Mutating a minibinder against a 3-keto-disaccharide hydrolase domain-containing protein

The target is a 3-keto-disaccharide hydrolase domain-containing protein from Planctomycetia, possibly a single domain of it.

Target sequence: MQRLHRTLTRGRTNPLARTRFVALVAAAVVATAATAQQATAVQADAEVKKPATQNTTTDKNAPENDAADKSTKTPWITLAGHWKACQFGGEGDVVIKDGVIKMEHGDPLTGVVWTGPFDGDSANGDGQDSKNAKPLPRDNYELRWECRRDSGYDFLCAFTFPVADQYVSLVMGGWGGGITGISSIDGRDASDNETTMFKNYEDKKWYSARVRVETTKITVWVDGTELFSQPRKDHEFDIRFEMDPCTPMGIANFECDSQIRNIQLRRLHRSEIAAAQ

Starting minibinder sequence: MKLPGGFSEEEIKEIFAHNLELHYEEYGGNPKKVYKTLKIKFAEVLTPKEFEKLFKKVLKEVEKR

This is the structural model for those sequences.
Amino acid sequence: MQRLHRTLTRGRTNPLARTRFVALVAAAVVATAATAQQATAVQADAEVKKPATQNTTTDKNAPENDAADKSTKTPWITLAGHWKACQFGGEGDVVIKDGVIKMEHGDPLTGVVWTGPFDGDSANGDGQDSKNAKPLPRDNYELRWECRRDSGYDFLCAFTFPVADQYVSLVMGGWGGGITGISSIDGRDASDNETTMFKNYEDKKWYSARVRVETTKITVWVDGTELFSQPRKDHEFDIRFEMDPCTPMGIANFECDSQIRNIQLRRLHRSEIAAAQ
Amino acid sequence: MKLPGGFSEEEIKEIFAHNLELHYEEYGGNPKKVYKTLKIKFAEVLTPKEFEKLFKKVLKEVEKR
Repeated sequence: MQRLHRTLTRGRTNPLARTRFVALVAAAVVATAATAQQATAVQADAEVKKPATQNTTTDKNAPENDAADKSTKTPWITLAGHWKACQFGGEGDVVIKDGVIKMEHGDPLTGVVWTGPFDGDSANGDGQDSKNAKPLPRDNYELRWECRRDSGYDFLCAFTFPVADQYVSLVMGGWGGGITGISSIDGRDASDNETTMFKNYEDKKWYSARVRVETTKITVWVDGTELFSQPRKDHEFDIRFEMDPCTPMGIANFECDSQIRNIQLRRLHRSEIAAAQ
Repeated sequence: MKLPGGFSEEEIKEIFAHNLELHYEEYGGNPKKVYKTLKIKFAEVLTPKEFEKLFKKVLKEVEKR
């Protein structure tokens, strides 16, 4: 409700993150009504046909992270082939080509969601997904990607990912472009919790992000700098309801055109899990 | 002070104070840890001089509580 009145109006990220900004991210409630969902679905279908081959480390536009990153105890896998455009009701076009997900400005949001299985799913196997049928983790994993804003003013990336049976979104460049943080911790979004920070993202520049979800904490790096390490004990994690289409794992943008590439994940090794205890 | 996304100076200071208080509690009142954390969080908004001044003022206020 609050988000629908404010966020998608898009007037301002300006006032203080408390009362007025609550509606800022959701101000385009009007745009959530009936809009061109079918164009987005068509582009998602095209994406599905490509990635069966790009679920390997052979993507020429991506860094060769799997081969070059032998310092980790487990290999990175590339998440490709199972990204599908989210249906927000006013989403912009999604084009997936050469390992890059381009998300054009929508009204309210544009995004993609991973359609493969996760740990704990009792679900049916999809025959198209058999090559990537291994479930993704909900805990004890690292996730990394690169993202860039091509134009616009708000978050270039809100990456939603699991925290056990819960979810959070890492928001990069929200609230008019200046805030990075996790939505939400104990009901407080990225503008109003202990992960809130100011970071400017230049247009047409690639930024790298990495998240480590451990049973005790969530750690985030951008361009190799640790931004925060959020304890999990005695905290409740959730997402803003507008991000529901991005669960269990997905990426959205708001008020901008942006690109995402090199989305990779690894399960933590048992020795890493034991050290975190 | 840089004012990102239309935030006013007063709003930045309010966010700063709130985050200092949260981290002060989280770190068991350890001001060195709070300092390191907030310096990263506000590096693109506050100059080093502005940061030092604001940190000292707000920490003193939080320690009174």

Every structure and binding outcome described here comes from a model's predictions, not from measurement.

1. The first candidate carries P4->L, in the binder's N-terminal loop, and predicted binding is stronger than for the starting design. Proline rests only against target F198. With a shift in pose, leucine keeps that contact and also reaches target G178, K199 and N200. Its longer, branched side chain probably covers this patch more fully. This candidate becomes the running best.

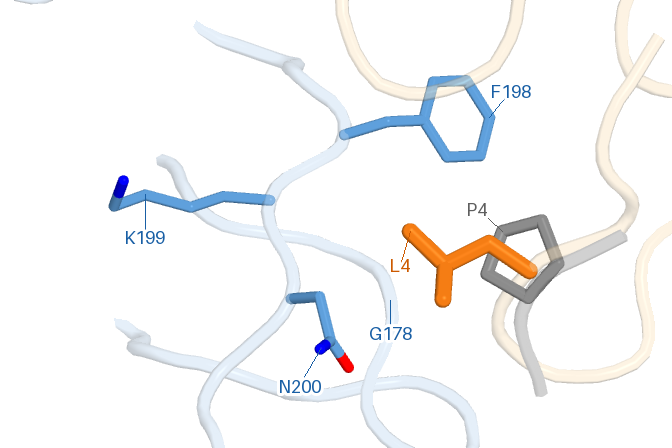
P4->L beside target G178, F198, K199 and N200, with the old side chain in gray, the new one in orange and target residues in blue. Throughout, dashed lines are the polar contacts of just the one model drawn; the description keeps to bonds found in a majority of the models.

2. H18->R, in the binder's first helix, gives stronger predicted binding. Histidine donates a hydrogen bond to D192 in a target loop, whereas arginine forms a salt bridge with it. The pose shifts, binder E26 loses its packing against target P231, and the new positive charge lies near target R188. The charge pairing apparently outweighs these possible costs, and R18 joins the running best.

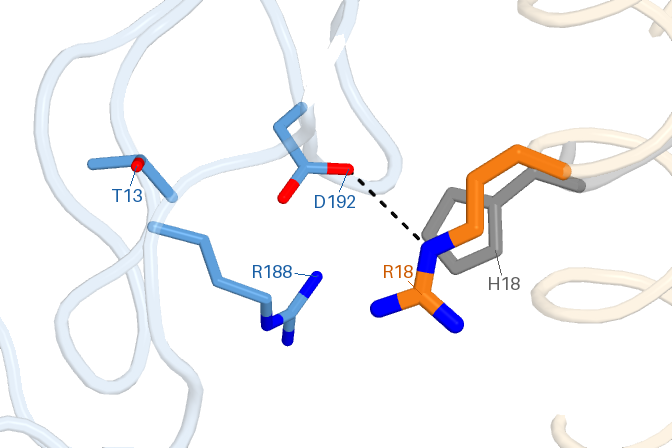
H18->R with target T13, R188 and D192.

3. F7->N and V45->F change the binder's N-terminal loop and the loop after its second helix. Predicted binding is much weaker. In the running best, F7 nestles against target W175, I179 and F198, and V45 also touches F198. The model cannot place the mutant reliably, so its contacts are unknown. A small polar residue may strip away hydrophobic contact, or the added ring may crowd F198. Neither mutation is kept.

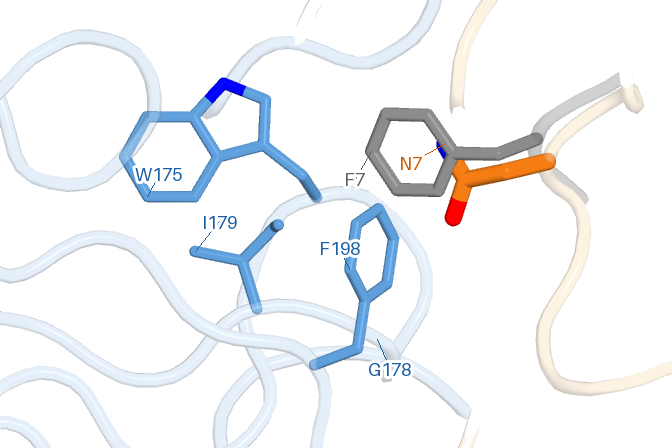
F7->N, laid onto the earlier design's pose, with target W175, G178, I179 and F198.

4. With E26->Q, in the first helix, predicted binding is essentially unchanged. Glutamate only grazes target E194 and P231, and glutamine only grazes P231. Removing the charge seems to matter little at so loose a contact. The running best retains E26.

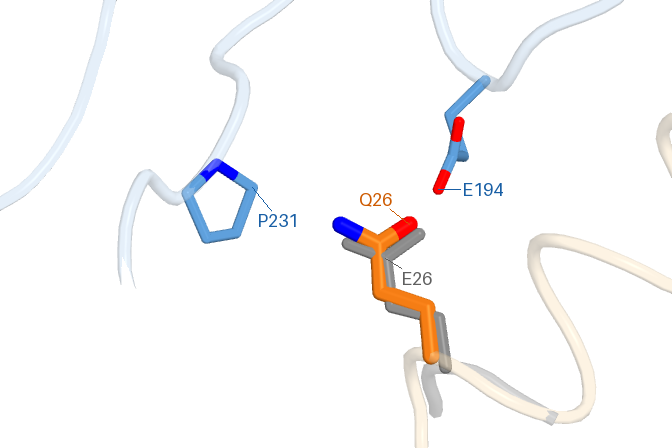
E26->Q with target E194 and P231.

5. G5->A, in the N-terminal loop, makes predicted binding far weaker. Glycine skims the target stretch from W175 to G178, while alanine skims only W175 and G176. Next door, binder L4 loses its hold on target K199 and N200. Even a methyl group may be too much here, or the loop may need a backbone shape that glycine adopts more easily. G5 stays.

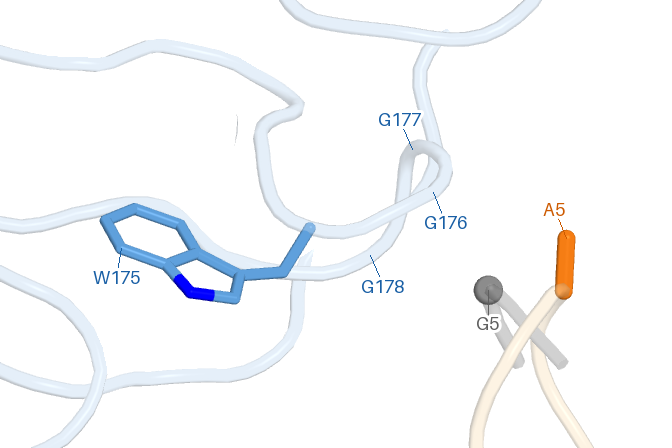
G5->A with target W175, G176, G177 and G178.

6. The next candidate has L4->S, in the same loop, and its predicted binding is weaker. Leucine lies across target G178, F198, K199 and N200, but serine makes no lasting contact. The pose shifts, and binder E44 gains a hydrogen bond to target N200, evidently without making up the loss. Together with the proline result, this suggests that position 4 benefits from nonpolar reach. Leucine is retained.

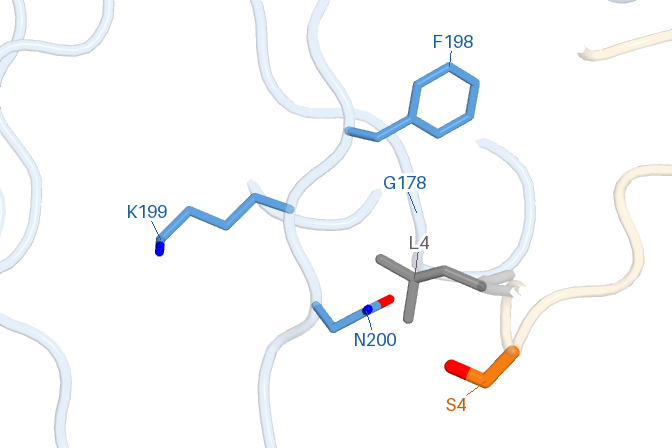
L4->S with target G178, F198, K199 and N200.

7. For E44->N, in the loop after the second helix, predicted binding is substantially weaker. Glutamate lies along target K199, forms a salt bridge with it and hydrogen-bonds to the backbone of target N200. No dependable pose emerges for the mutant. Asparagine is shorter and uncharged, so it plausibly cannot sustain that arrangement. The running best keeps E44.

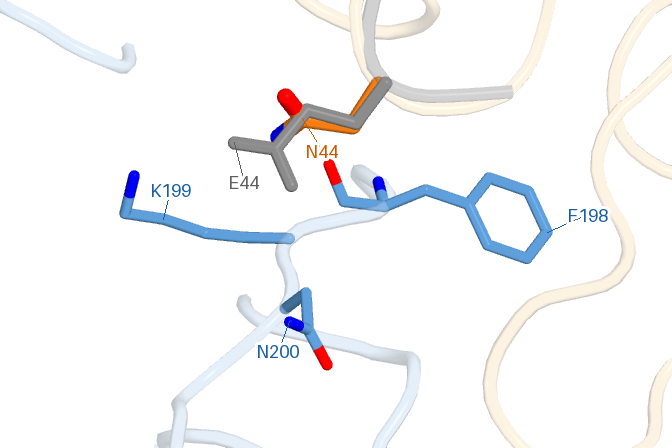
E44->N, laid onto the earlier design's pose, with target F198, K199 and N200.

8. K36->E and I40->K both lie in the second helix, and together they make predicted binding stronger. Position 36 has no settled target contact before or after. I40 merely brushes target M197, E226 and L227, whereas K40 hydrogen-bonds to the backbone of E226. Lysine's long chain and terminal amine suit reaching a backbone carbonyl. That bond is a plausible source of the gain, though neither mutation is tested alone. Both enter the running best.

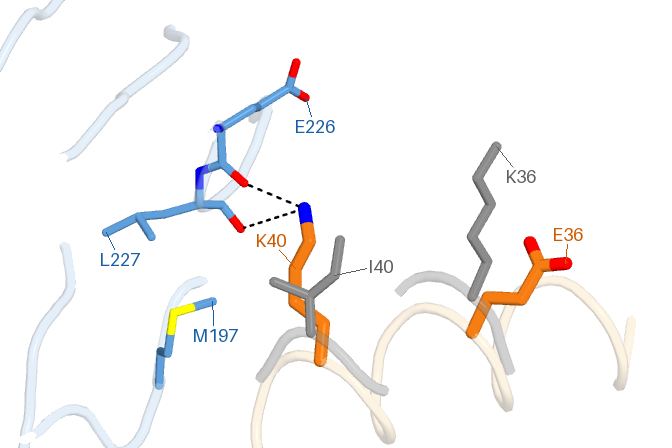
I40->K and K36->E, with target M197, E226 and L227.

9. This candidate combines E11->D and H23->M in the first helix, K41->A in the second and K64->A in the third. Predicted binding is much weaker. D11 loses glutamate's salt bridge to target R20 and just grazes target P15. M23 still leans on target E194 but lacks histidine's hydrogen bond to its backbone. A41 keeps the packing on target M197 and the main-chain bond to target F198, but gives up lysine's packing on T196 and its hydrogen bonds to the backbone of target E194 and T196. Position 64 stays off the interface.

In the shifted pose, binder E26 packs against target P231 and hydrogen-bonds to H235, but sits near the similarly charged E194. Losing these polar anchors together may explain the drop, though no single mutation can be blamed. The set is discarded.

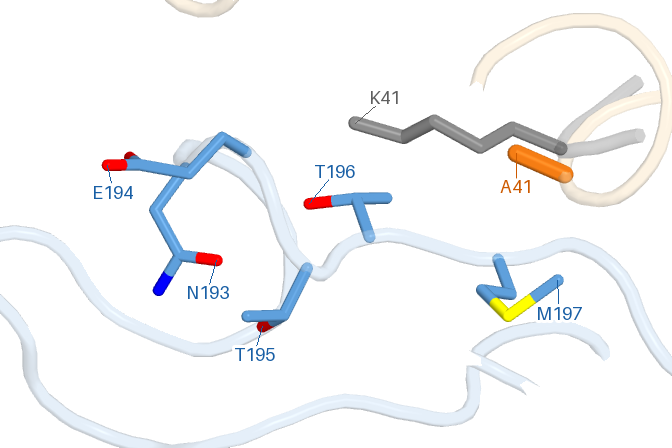
K41->A with target N193, E194, T195, T196 and M197.

10. E11->Q, R18->K and E26->I, all in the first helix, leave predicted binding far weaker. Neutral Q11 gives up the salt bridge to target R20. K18 preserves the bridge to target D192 but not the packing that arginine makes on target T13 in the running best. I26 presses on target E194, which glutamate only grazed. Elsewhere, binder N19 gains a hydrogen bond to the backbone of target N193, and binder K41 loses its packing on target T196. The losses seem to dominate, although their shares cannot be separated. Nothing is carried forward.

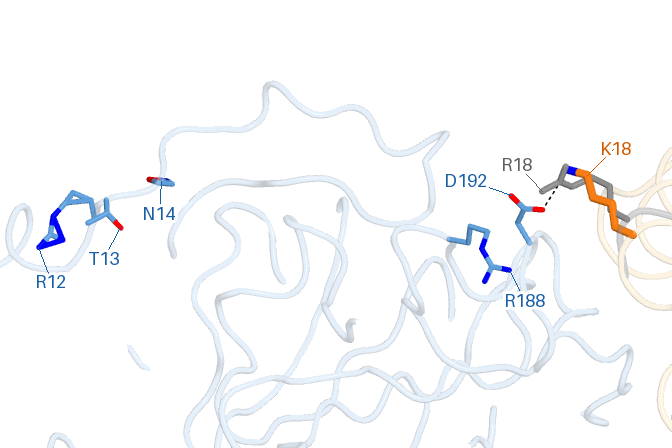
R18->K with target R12, T13, N14, R188 and D192.

11. Pairing N19->K with E26->Q, again in the first helix, yields markedly weaker predicted binding. N19 has only slight contact with target N193 and T196. K19 forms a salt bridge with target D192, hydrogen-bonds to the N193 backbone and packs against T196, while Q26 drifts clear of the target. However, binder L22 loses its packing on N193, and binder K41 its packing on T196. The new lysine may be displacing its neighbors. The running best is unchanged.

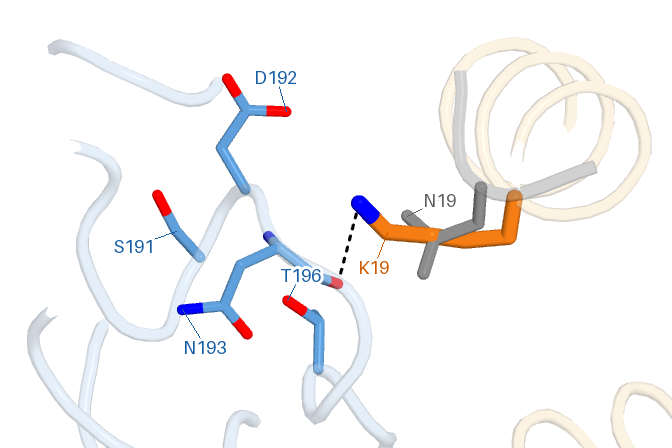
N19->K with target S191, D192, N193 and T196.

12. Here the first helix takes E11->V, E14->L and R18->L, and the second takes K41->L. Predicted binding is far weaker, and the model finds no trustworthy placement. Binder E14 has no stable contact in the running best, but E11 pairs with target R20, R18 pairs with target D192, and K41 bonds to the backbone of target E194 and T196. Hydrocarbon side chains can make none of these bonds, which probably explains the collective loss. The mutations are dropped.

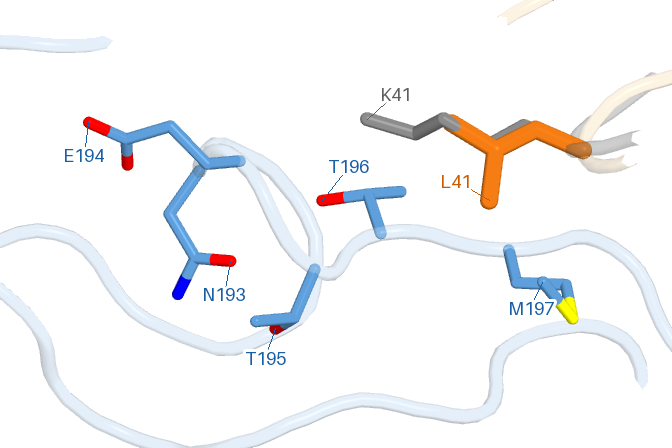
K41->L, laid onto the earlier design's pose, with target N193, E194, T195, T196 and M197.

13. E14->S in the first helix and E44->W in the loop after the second produce much weaker predicted binding. Position 14 holds no lasting contact with either residue. Tryptophan spreads over target F198, K199 and N200, but loses glutamate's hydrogen bond to the N200 backbone and offers no negative charge beside K199. As with E44->N, this points to a need for glutamate's chemistry, although E14->S could contribute. Both glutamates remain.

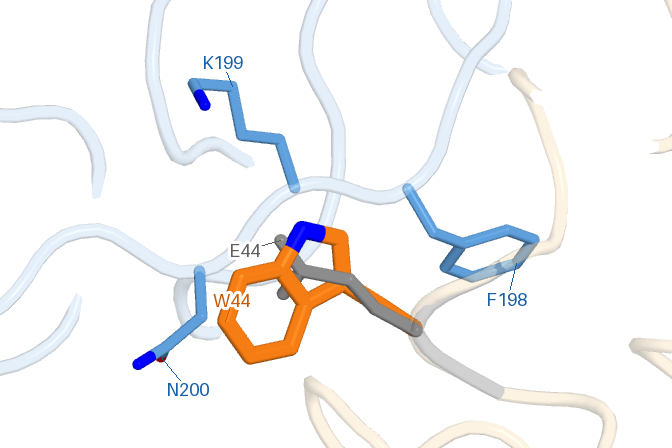
E44->W, with the old binder laid onto the new pose, beside target F198, K199 and N200.

14. N19->K is now tried alone in the first helix, and predicted binding is weaker. Lysine replaces asparagine's glancing contacts with a hydrogen bond to the target N193 backbone and packing against target T196. Once more, binder L22 loses its packing on N193 and binder K41 its packing on T196. The repeated pattern suggests that K19 and K41 compete for the same target loop. The running best keeps N19.

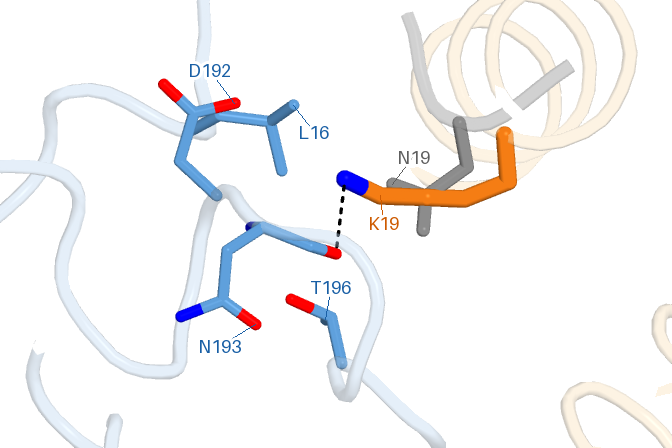
N19->K with target L16, D192, N193 and T196.

15. This candidate brings together S8->N in the N-terminal loop, E11->D and N19->K in the first helix, and K41->A in the second. Predicted binding is stronger. Position 8 stays off the target, and D11 gives up the salt bridge to target R20. As the pose shifts, K19 takes over the hydrogen bonds to the backbone of target E194 and T196 that K41 used to make. A41 retains the packing on target M197 and the main-chain bond to F198.

The likely lesson is that this target loop favors a single lysine. Candidate 9 has none there, candidates 11 and 14 have two, and here alanine makes room for K19. The other mutations may also play a part, and the whole set passes into the running best.

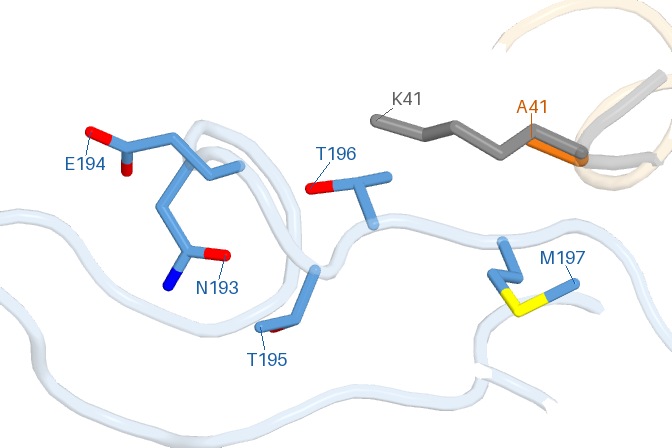
K41->A with target N193, E194, T195, T196 and M197.

16. After L22->N, in the first helix, predicted binding is weaker. Leucine lies against target N193 and E194, whereas asparagine only brushes target R188. The shifted pose moves binder R18 away from R188 but brings binder E26 near the similarly charged target E194. Even this polar loop seems to reward a nonpolar side chain resting against it. L22 is kept.

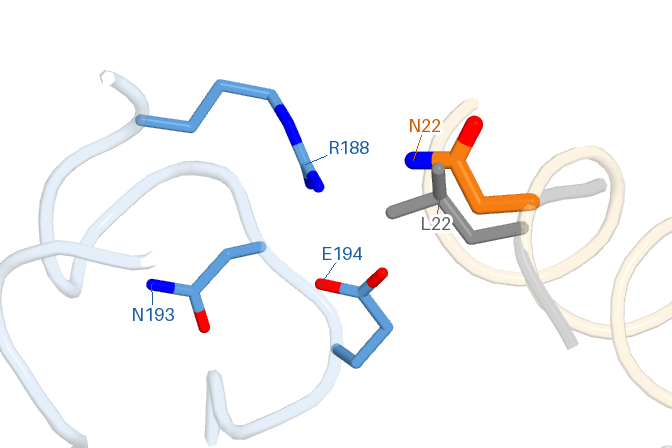
L22->N with target R188, N193 and E194.

17. H23->M and E26->Q in the first helix, with V34->T in the second, result in stronger predicted binding. M23 keeps histidine's packing on target E194 but not its hydrogen bond to the backbone. Q26 goes beyond glutamate's faint contacts, hydrogen-bonding to target Q230 and packing against P231. Position 34 makes no stable contact either way. A neutral amide may settle more easily near the acidic E194, but E26->Q alone made little difference in an earlier background, so the credit belongs to the combination. These mutations join the running best.

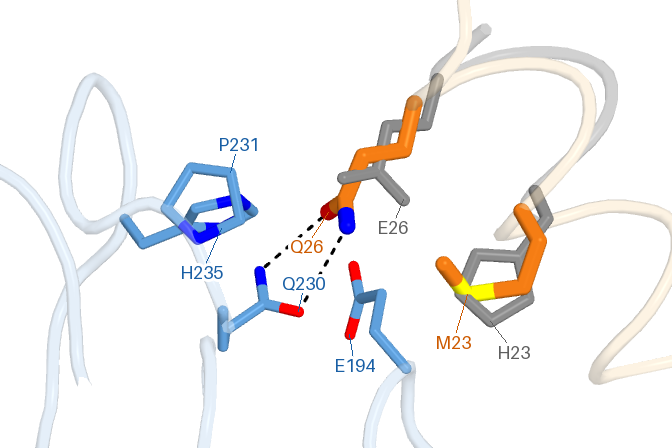
E26->Q and H23->M with target E194, Q230, P231 and H235.

Candidate 17 is the best design overall, with a confidently modelled interface and far stronger predicted binding than the start. It carries P4->L, S8->N, E11->D, H18->R, N19->K, L22 unchanged, H23->M, E26->Q, V34->T, K36->E, I40->K and K41->A.

Final sequence: MKLLGGFNEEDIKEIFARKLELMYEQYGGNPKKTYETLKKAFAEVLTPKEFEKLFKKVLKEVEKR

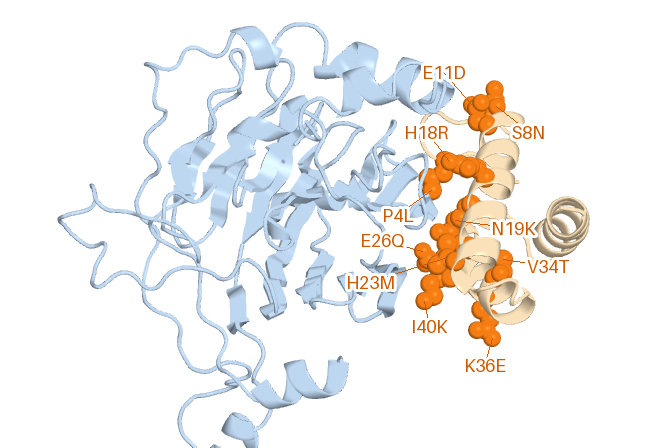
The whole final complex, with the target in pale blue, the binder in pale orange and side chains that differ from the start as orange spheres.

The predictions favor a nonpolar cluster around target F198, supplied by binder L4, F7, I12, I15, F42 and V45. F7 also reaches target L16, W175 and I179. In the N-terminal loop, position 5 does better as glycine than as alanine, and the backbone of binder G6 bonds to target R20 and W175.

Along the target loop from D192 to T196, the predictions favor binder R18 paired with D192, nonpolar L22 and M23 against E194, and one lysine bonding to the backbone of E194 and T196. The best design supplies that lysine from position 19, with a small residue at 41 that preserves the main-chain bond to F198. At the edges, the favored arrangement has binder E44 beside target K199 and N200, K40 reaching the target E226 backbone, and neutral Q26 at target Q230 and P231.

The predictions argue against small polar residues at binder positions 4 and 22, replacing E44, placing lysines at both 19 and 41, and exchanging the charged anchors wholesale for hydrophobic ones.